# Reading a minibinder interface with CheY

The target is chemotaxis protein CheY from Microbacterium, possibly a single domain of it: MSEPIRLGWAPVTDRDHRREVAWRLVRELIGQPGIRISNRCPRCGADHGPVEVEGVAVTASVSYAAGWAVVALAPAAAGTVGVDAEPEVDLRRDRTGLTGVLGAGPATTRDWVRVEAALKADRRGLRVEPALVHVTGTDGTDDTTGASWRARVPGRAHPLLGWDLDGPPGVLVSAALASLEPADR

The starting design is a 70-residue minibinder: MKVSVTKDTGTVLTAVDVVEDDDKYIVDIEVRDASGKLIQKIQFAISVEFADSVEDGVEAYLNILLKNYP

This is the structural model for those sequences.
């Protein structure tokens, strides 16, 4: 297995129950019904934080887009995973906003999806400025992980590994994996 | 709720509307120059996971954007 990220998605027909769809998908991918899953923010305690799976050695991340719930899993020993999913045509992020956040010339939705996945894996949120996340391509000829890109993030000794993944129709998906190392606070 | 940040040149960015849509906060932003003239409108989406609160996340984002204005 050269790709440590397991990806899955499921339709969300009722937005008020999207989390139930995501949790079910996590349990299906792990193959264990009844595991406890939460997403409590470690700073405020509300349910908008990173996904935690109790009693199973996995790292998980969830994103929603265009009526889909998208789940990424990896072994906990590999670090922390982040996934982002966005509609291919994203009318909610105009080009000025993308360029302003990423701090460089023309930016695409894919550029943002990669940065957002990286920031989710990094677990420091916007305490890391998106423009300081430096994404580079990989040489696909000698990458045992199958990663599509790498991201250098301030305060980390090693770049994050990144994948552009096939997702549900009309949805861009990227995932990132941050190794187990202390991040600067 | 209204969150604003001001540059020392007098440029002001204001989040005039914030709506939660799925796992994102959708933020409508007005950019005004030192005279109060509206010079730009921006819409952007921020992951709810990035913020300790809606207000803190929006303020952080506005401060990032502010760097792009004189």
């Amino acid at each position: 297995m050269s790709e440590p990220i397991r990806l899955g998605w499921a339709p969300v027909t009722d937005r008020d129950h999207r989390r139930e769809v995501a949790w079910r998908l996590v349990r299906e991918l792990i193959g264990q019904p009844g595991i406890r899953i939460s997403n409590r923010c470690p700073r405020c305690g509300a349910d908008h934080g990173p996904v935690e799976v109790e009693g199973v050695a996995v790292t998980a991340s969830v994103s929603y887009a265009a009526g889909w719930a998208v789940v990424a899993l990896a072994p906990a020993a590999a670090g922390t995973v982040g996934v982002d999913a966005e509609p291919e045509v994203d009318l909610r992020r105009d080009r000025t906003g993308l360029t302003g956040v990423l701090g460089a010339g023309p930016a695409t939705t894919r550029d943002w999806v990669r940065v957002e996945a990286a920031l989710k894996a990094d677990r420091r949120g916007l305490r890391v400025e998106p423009a300081l996340v430096h994404v580079t391509g990989t040489d696909g000829t000698d990458d045992t992980t199958g990663a599509s890109w790498r991201a250098r993030v301030p305060g980390r000794a090693h770049p994050l590994l990144g994948w552009d993944l096939d997702g549900p129709p009309g949805v861009l998906v990227s995932a990132a994996l941050a190794s187990l190392e202390p991040a600067d606070r | 709720m209204k969150v604003s940040v001001t540059k020392d040149t007098g440029t002001v960015l204001t989040a005039v509307d914030v709506v939660e849509d799925d796992d994102k906060y959708i933020v409508d932003i007005e950019v005004r120059d030192a005279s109060g003239k509206l010079i730009q409108k921006i819409q952007f989406a921020i992951s709810v996971e990035f913020a300790d609160s809606v207000e803190d996340g929006v303020e952080a984002y506005l401060n990032i954007l502010l760097k792009n204005y004189p």

The binder's fourth strand runs along target loop R92–D94, with binder F44 against target L98, V101 and W112. The following binder loop meets target R43 and H48 and sets binder F50 against target L119, K120 and L126. The binder's helix covers target G100, V101 and L126, while binder D21–K24 faces a charged patch that includes target R15, D84, E86 and R92.

All structures and binding changes here come from a computer model, with nothing measured. Each variant is made from the best design so far, the baseline, and compared with it.

## 1. I42R

With I42R, predicted affinity falls. Binder I42, on the fourth strand, rests against target T96, and the arginine variant has no reliable bound structure. A long, charged side chain may be a poor substitute for compact nonpolar packing here.

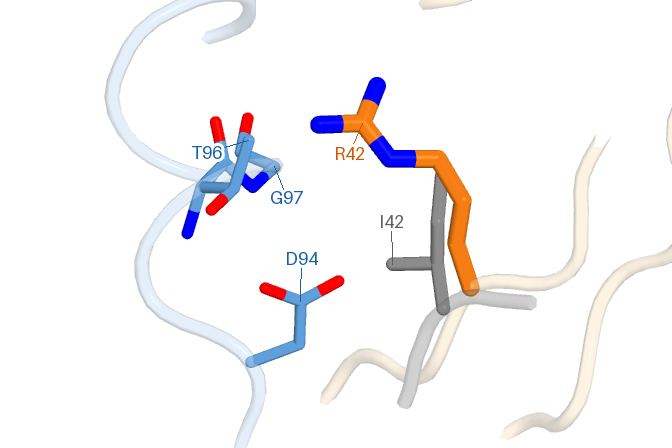
I42R beside target D94, T96 and G97, with the old side chain gray, the new one orange and target residues blue. Here and below, any dashes link polar atoms that lie close in one sampled model; the text goes by what most predictions agree on, which may be fewer bonds.

## 2. D21N+K41A

Predicted affinity falls for D21N+K41A. Binder D21, on the second strand, forms salt bridges with target R15 and R92, whereas binder K41 only grazes target D94. The variant cannot be placed with confidence. Losing the aspartate's charge is a plausible cause, but neither mutation is tested alone.

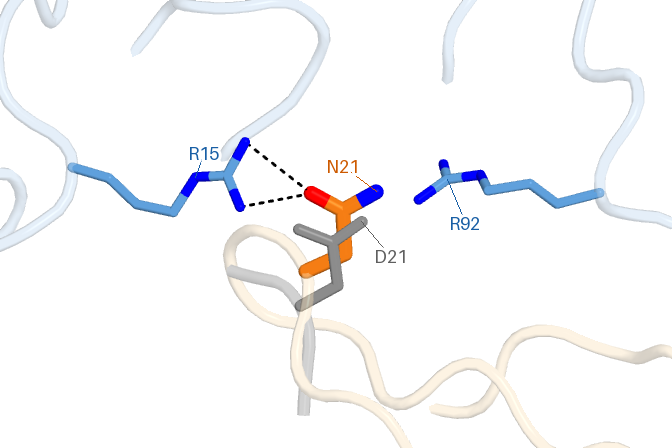
D21N with target R15 and R92.

## 3. E49Y

E49Y leaves predicted affinity about level. In the binder loop, E49 touches target G49 and forms a salt bridge with target K120; tyrosine keeps only packing against K120. The binder helix gains contacts while others, including the bridge from binder D21 to target R15, disappear. These changes may cancel, and the baseline keeps E49.

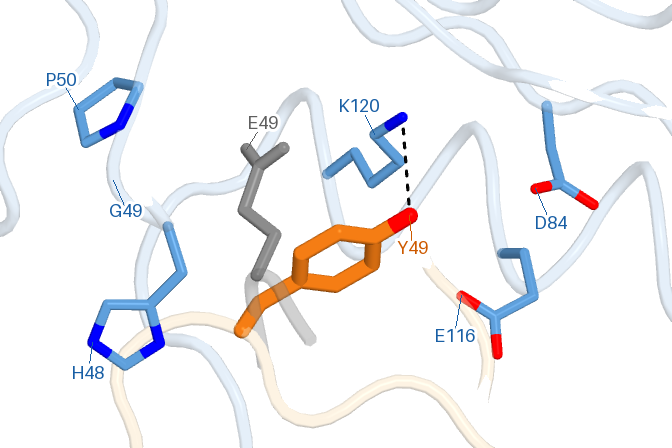
E49Y among target H48, G49, E116 and K120.

## 4. I46K+D52W

Under I46K+D52W, predicted affinity falls. Binder I46, on the fourth strand, lightly touches target R93 and E116, and binder loop residue D52 forms a salt bridge with target R43. Tryptophan cannot keep that charge pair, and lysine puts charge at a nonpolar position. No dependable structure emerges, and either mutation could be responsible.

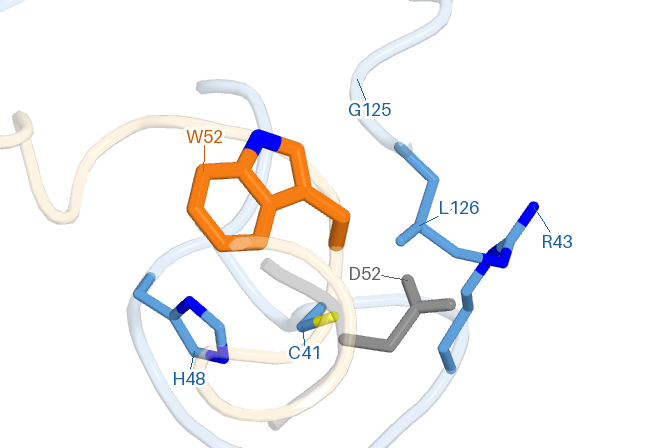
D52W near target R43, H48 and L126.

## 5. I64N

I64N makes predicted affinity fall. Binder helix residue I64 lies at the fringe of target V101, L126 and P130, and the variant's placement is uncertain. Asparagine probably suits these nonpolar neighbors poorly, or weakens the binder's helix.

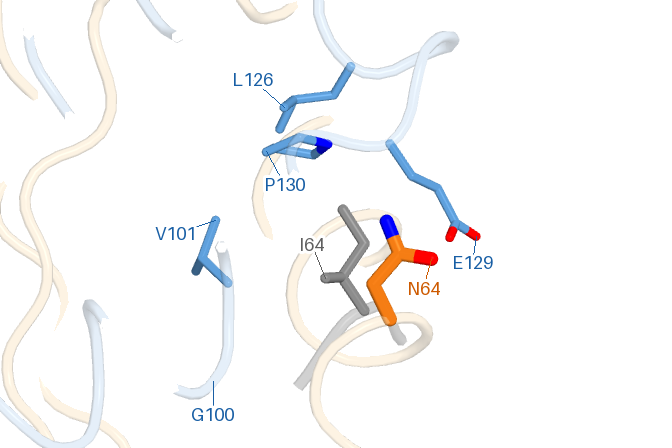
I64N laid onto the baseline's pose, near target V101, L126 and P130.

## 6. N68D

Predicted affinity falls with N68D. Near the end of the binder helix, N68 lies against target G100 and hydrogen bonds to its backbone. The variant yields no trustworthy complex, but chemistry suggests a reason: aspartate has a similar shape yet cannot donate a hydrogen bond to a backbone carbonyl.

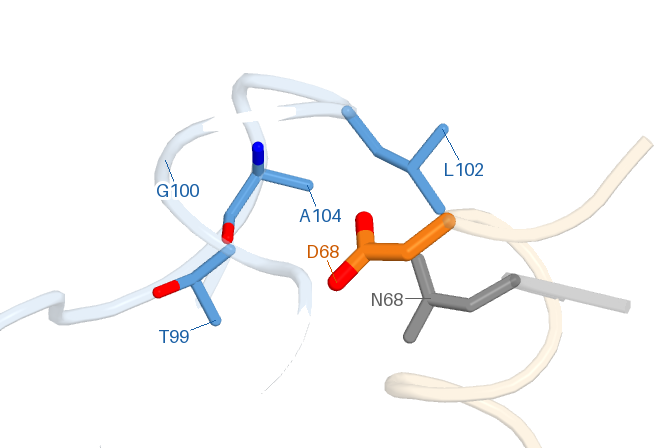
N68D beside target T99, G100 and L102.

## 7. I46K

With I46K alone, predicted affinity falls. Isoleucine's light contacts with target R93 and E116 give way to an unresolved binding mode. Lysine may be costly to shield from water here, even with a target glutamate nearby. This mutation could account for variant 4, so the effect of D52W remains unknown.

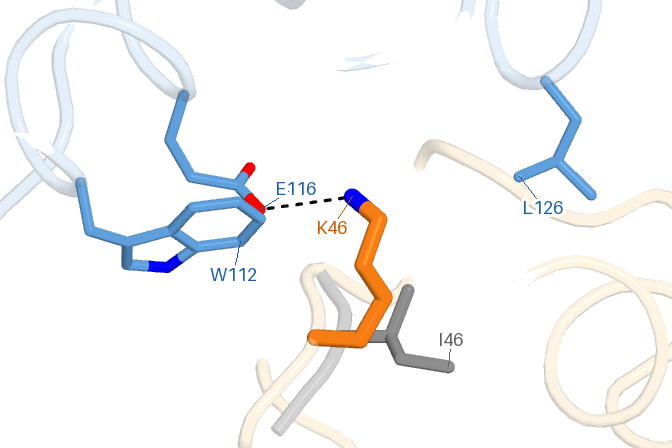
I46K with target W112, E116 and L126.

## 8. D52Q

Predicted affinity rises with D52Q, which joins the baseline. Glutamine gives up the salt bridge to target R43 but still lies against it. New backbone hydrogen bonds link binder A45 to target R92 and binder F50 to target H48, although some packing is lost elsewhere. The longer, neutral side chain may let the loop settle in a way that outweighs the charge pair.

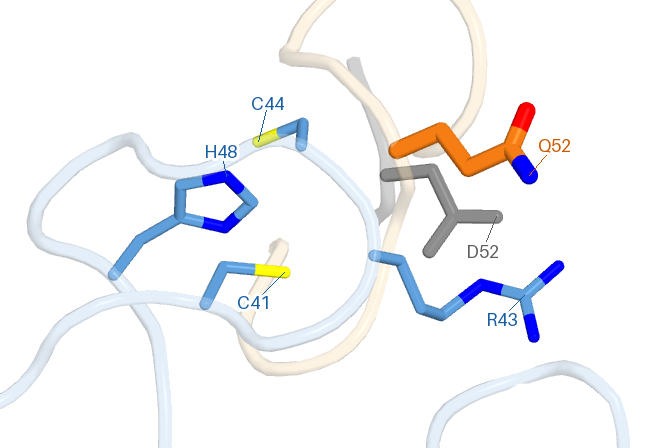
D52Q beside target R43, C44 and H48.

## 9. Q40D

For Q40D, predicted affinity falls sharply. Binder Q40, on the fourth strand, only brushes target T96, and the variant has no convincing bound arrangement. So light a contact does not explain the size of the loss; aspartate's low preference for strands may contribute.

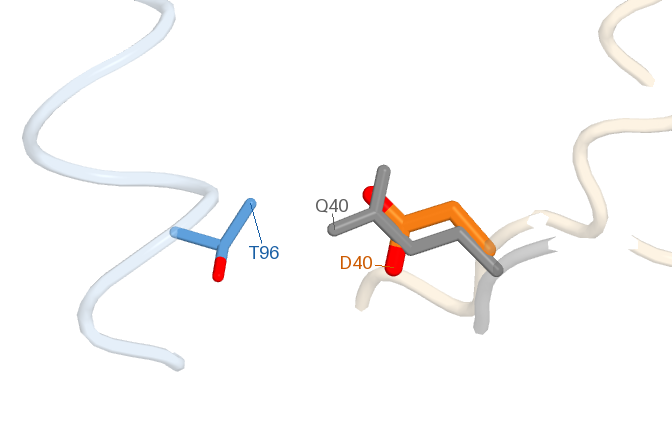
Q40D laid onto the baseline's pose, beside target T96.

## 10. A51R+K67S

A51R+K67S brings a steep fall in predicted affinity. The backbone of binder loop residue A51 hydrogen bonds to target H48, and binder helix residue K67 forms a salt bridge with target E129. The new contacts cannot be read reliably. Serine cannot preserve the bridge and arginine may crowd the loop, but their effects are not separated.

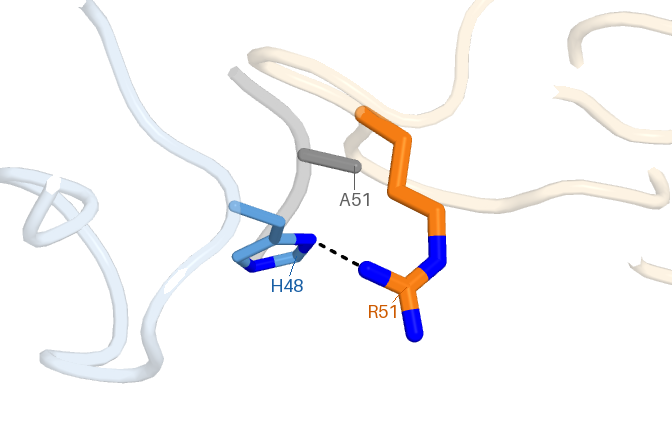
A51R next to target H48.

## 11. S53H

Predicted affinity falls a long way with S53H. Binder loop residue S53 skims target H48, while histidine finds no lasting partner. Despite some gains elsewhere, binder F50 loses its backbone bond to target H48 and its packing on target P50. Binder E20 also loses a salt bridge to target R18, and binder D23 approaches the like-charged target D84. The damage therefore appears indirect, perhaps through a reshaped loop.

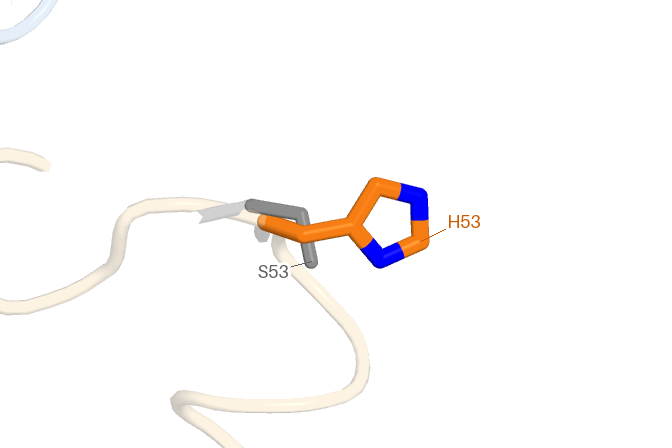
S53H, with no target residue close enough to be drawn.

## 12. I26V+Q43K

With I26V+Q43K, predicted affinity rises, and both mutations are carried forward. On the binder's third strand, valine retains isoleucine's contact with target R92. On the fourth, lysine keeps the backbone hydrogen bonds to target D94 and adds packing against R92. Binder F44 gains a backbone bond to that same arginine, while bonds to target Y64 and H48 are lost. A closer fit along the target loop may explain the gain, which belongs to the pair.

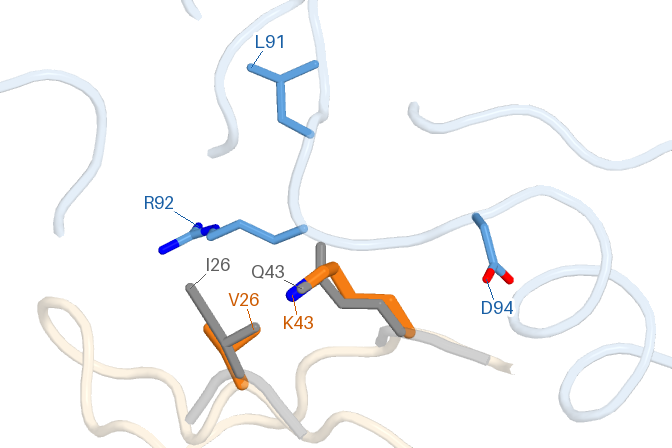
Q43K and I26V around target L91, R92 and D94.

## 13. K43W

K43W causes predicted affinity to fall. Tryptophan preserves lysine's contacts, adds packing against target R93 and D94, and hydrogen bonds to the backbone of target L91. However, the backbone bond between binder F44 and target R92 disappears. The bulky ring may gain its contacts at the expense of strand alignment, and the baseline keeps K43.

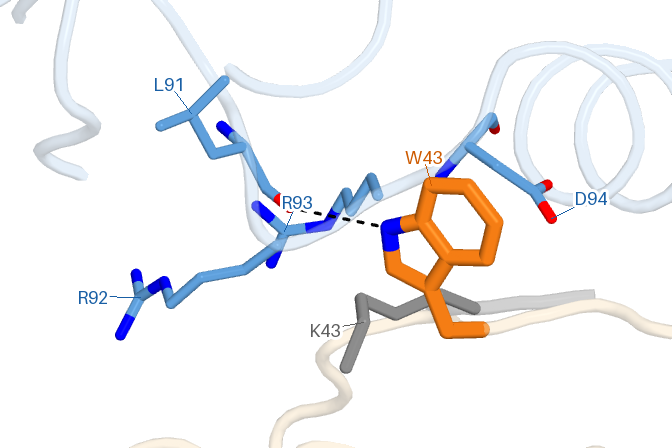
K43W along target L91, R92, R93 and D94.

## 14. Y61L

Predicted affinity rises strongly with Y61L, which enters the baseline. In the binder helix, Y61 rests on target V101, whereas leucine hardly reaches target V101 and L126. The gains appear nearby: binder F50 now meets target W112, and binder I64 meets target P130. Removing the large ring probably lets the surrounding nonpolar surfaces fit more closely.

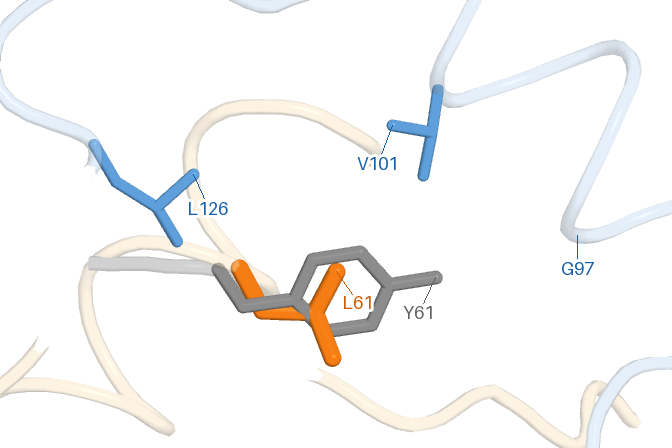
Y61L near target G97, V101 and L126.

## 15. A51E+A60L

Predicted affinity is essentially unchanged by A51E+A60L. Binder position 51 trades its backbone bond to target H48 for a hydrogen bond to the backbone of target L126. Binder helix position 60 touches that leucine both before and after. Other contacts come and go, and neither mutation is kept. The pair is tolerated, though opposing effects could be hidden within it.

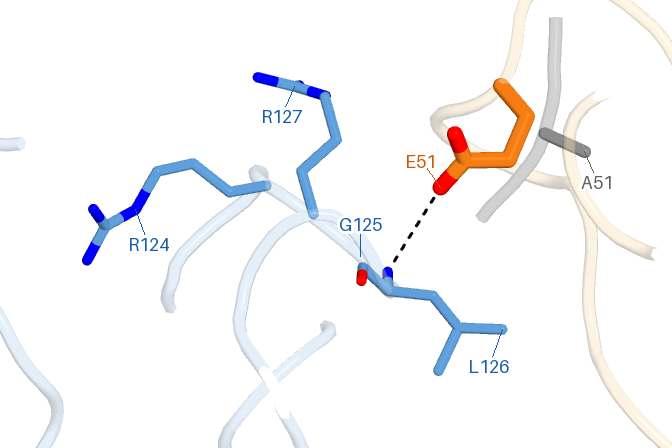
A51E beside target G125, L126 and R127.

## 16. I42R

When I42R is made on the current baseline, predicted affinity falls. Arginine keeps isoleucine's contact with target T96, hydrogen bonds to its backbone and forms a salt bridge with target D94. Among other shifts, binder D21 and D22 lose their bridges to target R15. Local gains seem to carry a distant cost, and the outcome agrees with variant 1.

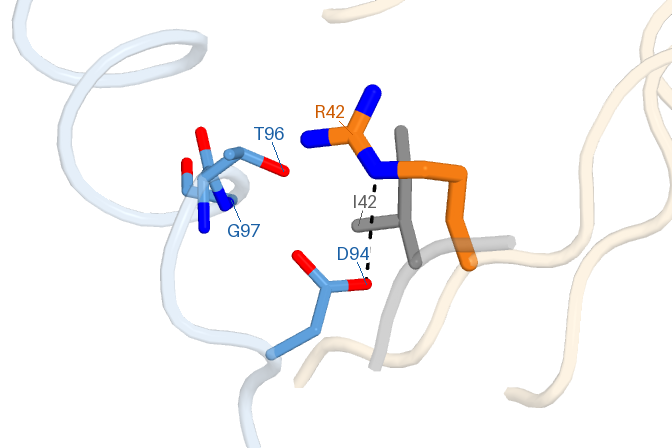
I42R with target D94, T96 and G97.

## 17. L65I

L65I holds predicted affinity roughly steady. Binder helix residue L65 covers target G100 and V101; isoleucine retains only V101, which binder I64 now touches too. The helix appears to redistribute its packing with little net effect, and L65 stays.

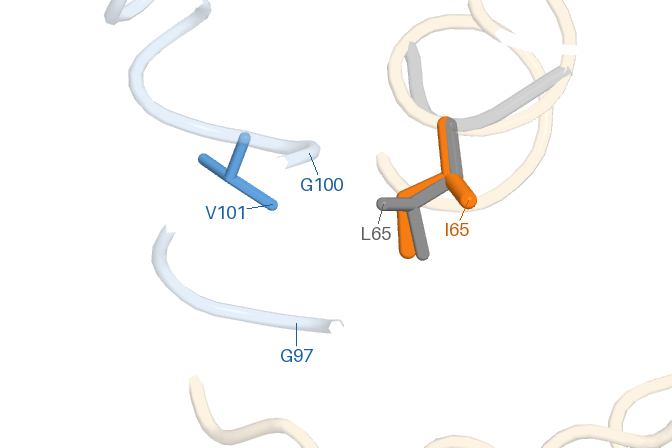
L65I near target G97, G100 and V101.

## The final design

The best design is variant 14, carrying I26V+Q43K+D52Q+Y61L, with predicted affinity far above that of the start.

Its sequence is: MKVSVTKDTGTVLTAVDVVEDDDKYVVDIEVRDASGKLIQKIKFAISVEFAQSVEDGVEALLNILLKNYP

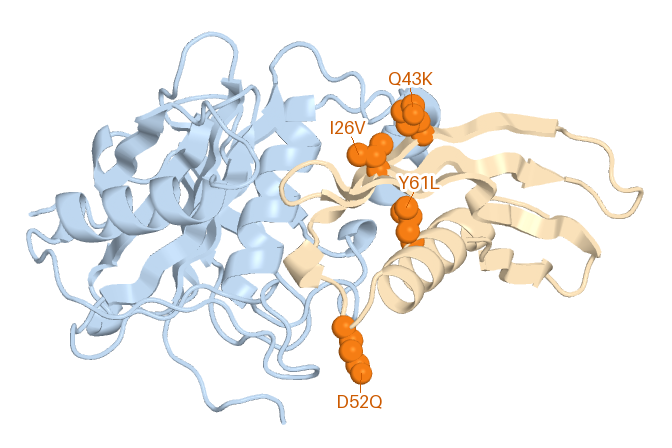
The final complex, with the target pale blue, the binder pale orange and side chains that differ from the start as orange spheres.

## What this target wants from a binder

The predictions favor a closely fitted nonpolar center. Binder F44 lies against target L98, V101 and W112, and binder F50 against target W112, L119 and L126, although neither phenylalanine is varied. Around them, isoleucine is preferred to the charged or polar replacements tried at binder positions 42, 46 and 64. Leucine does much better than tyrosine at 61, and either leucine or isoleucine serves at 65.

They also favor backbone hydrogen bonding along target R92–D94 and at target H48. The preferred binder side chains nearby are V26 together with K43, and neutral Q52 against target R43. At the rim, the best model pairs acidic binder D21 and D22 with target R15, binder K24 with target D84, E86 and E116, and binder K67 with target E129. The amide of binder N68 bonds to the backbone of target G100.

On the binder, the predictions argue most strongly against Q40D, S53H and the pair A51R+K67S, and also against N68D, K43W and the pair D21N+K41A. Avoid treating a lightly contacting position as free to change, or choosing a large side chain only for its added contacts: here, predicted affinity seems to follow the fit of the whole interface.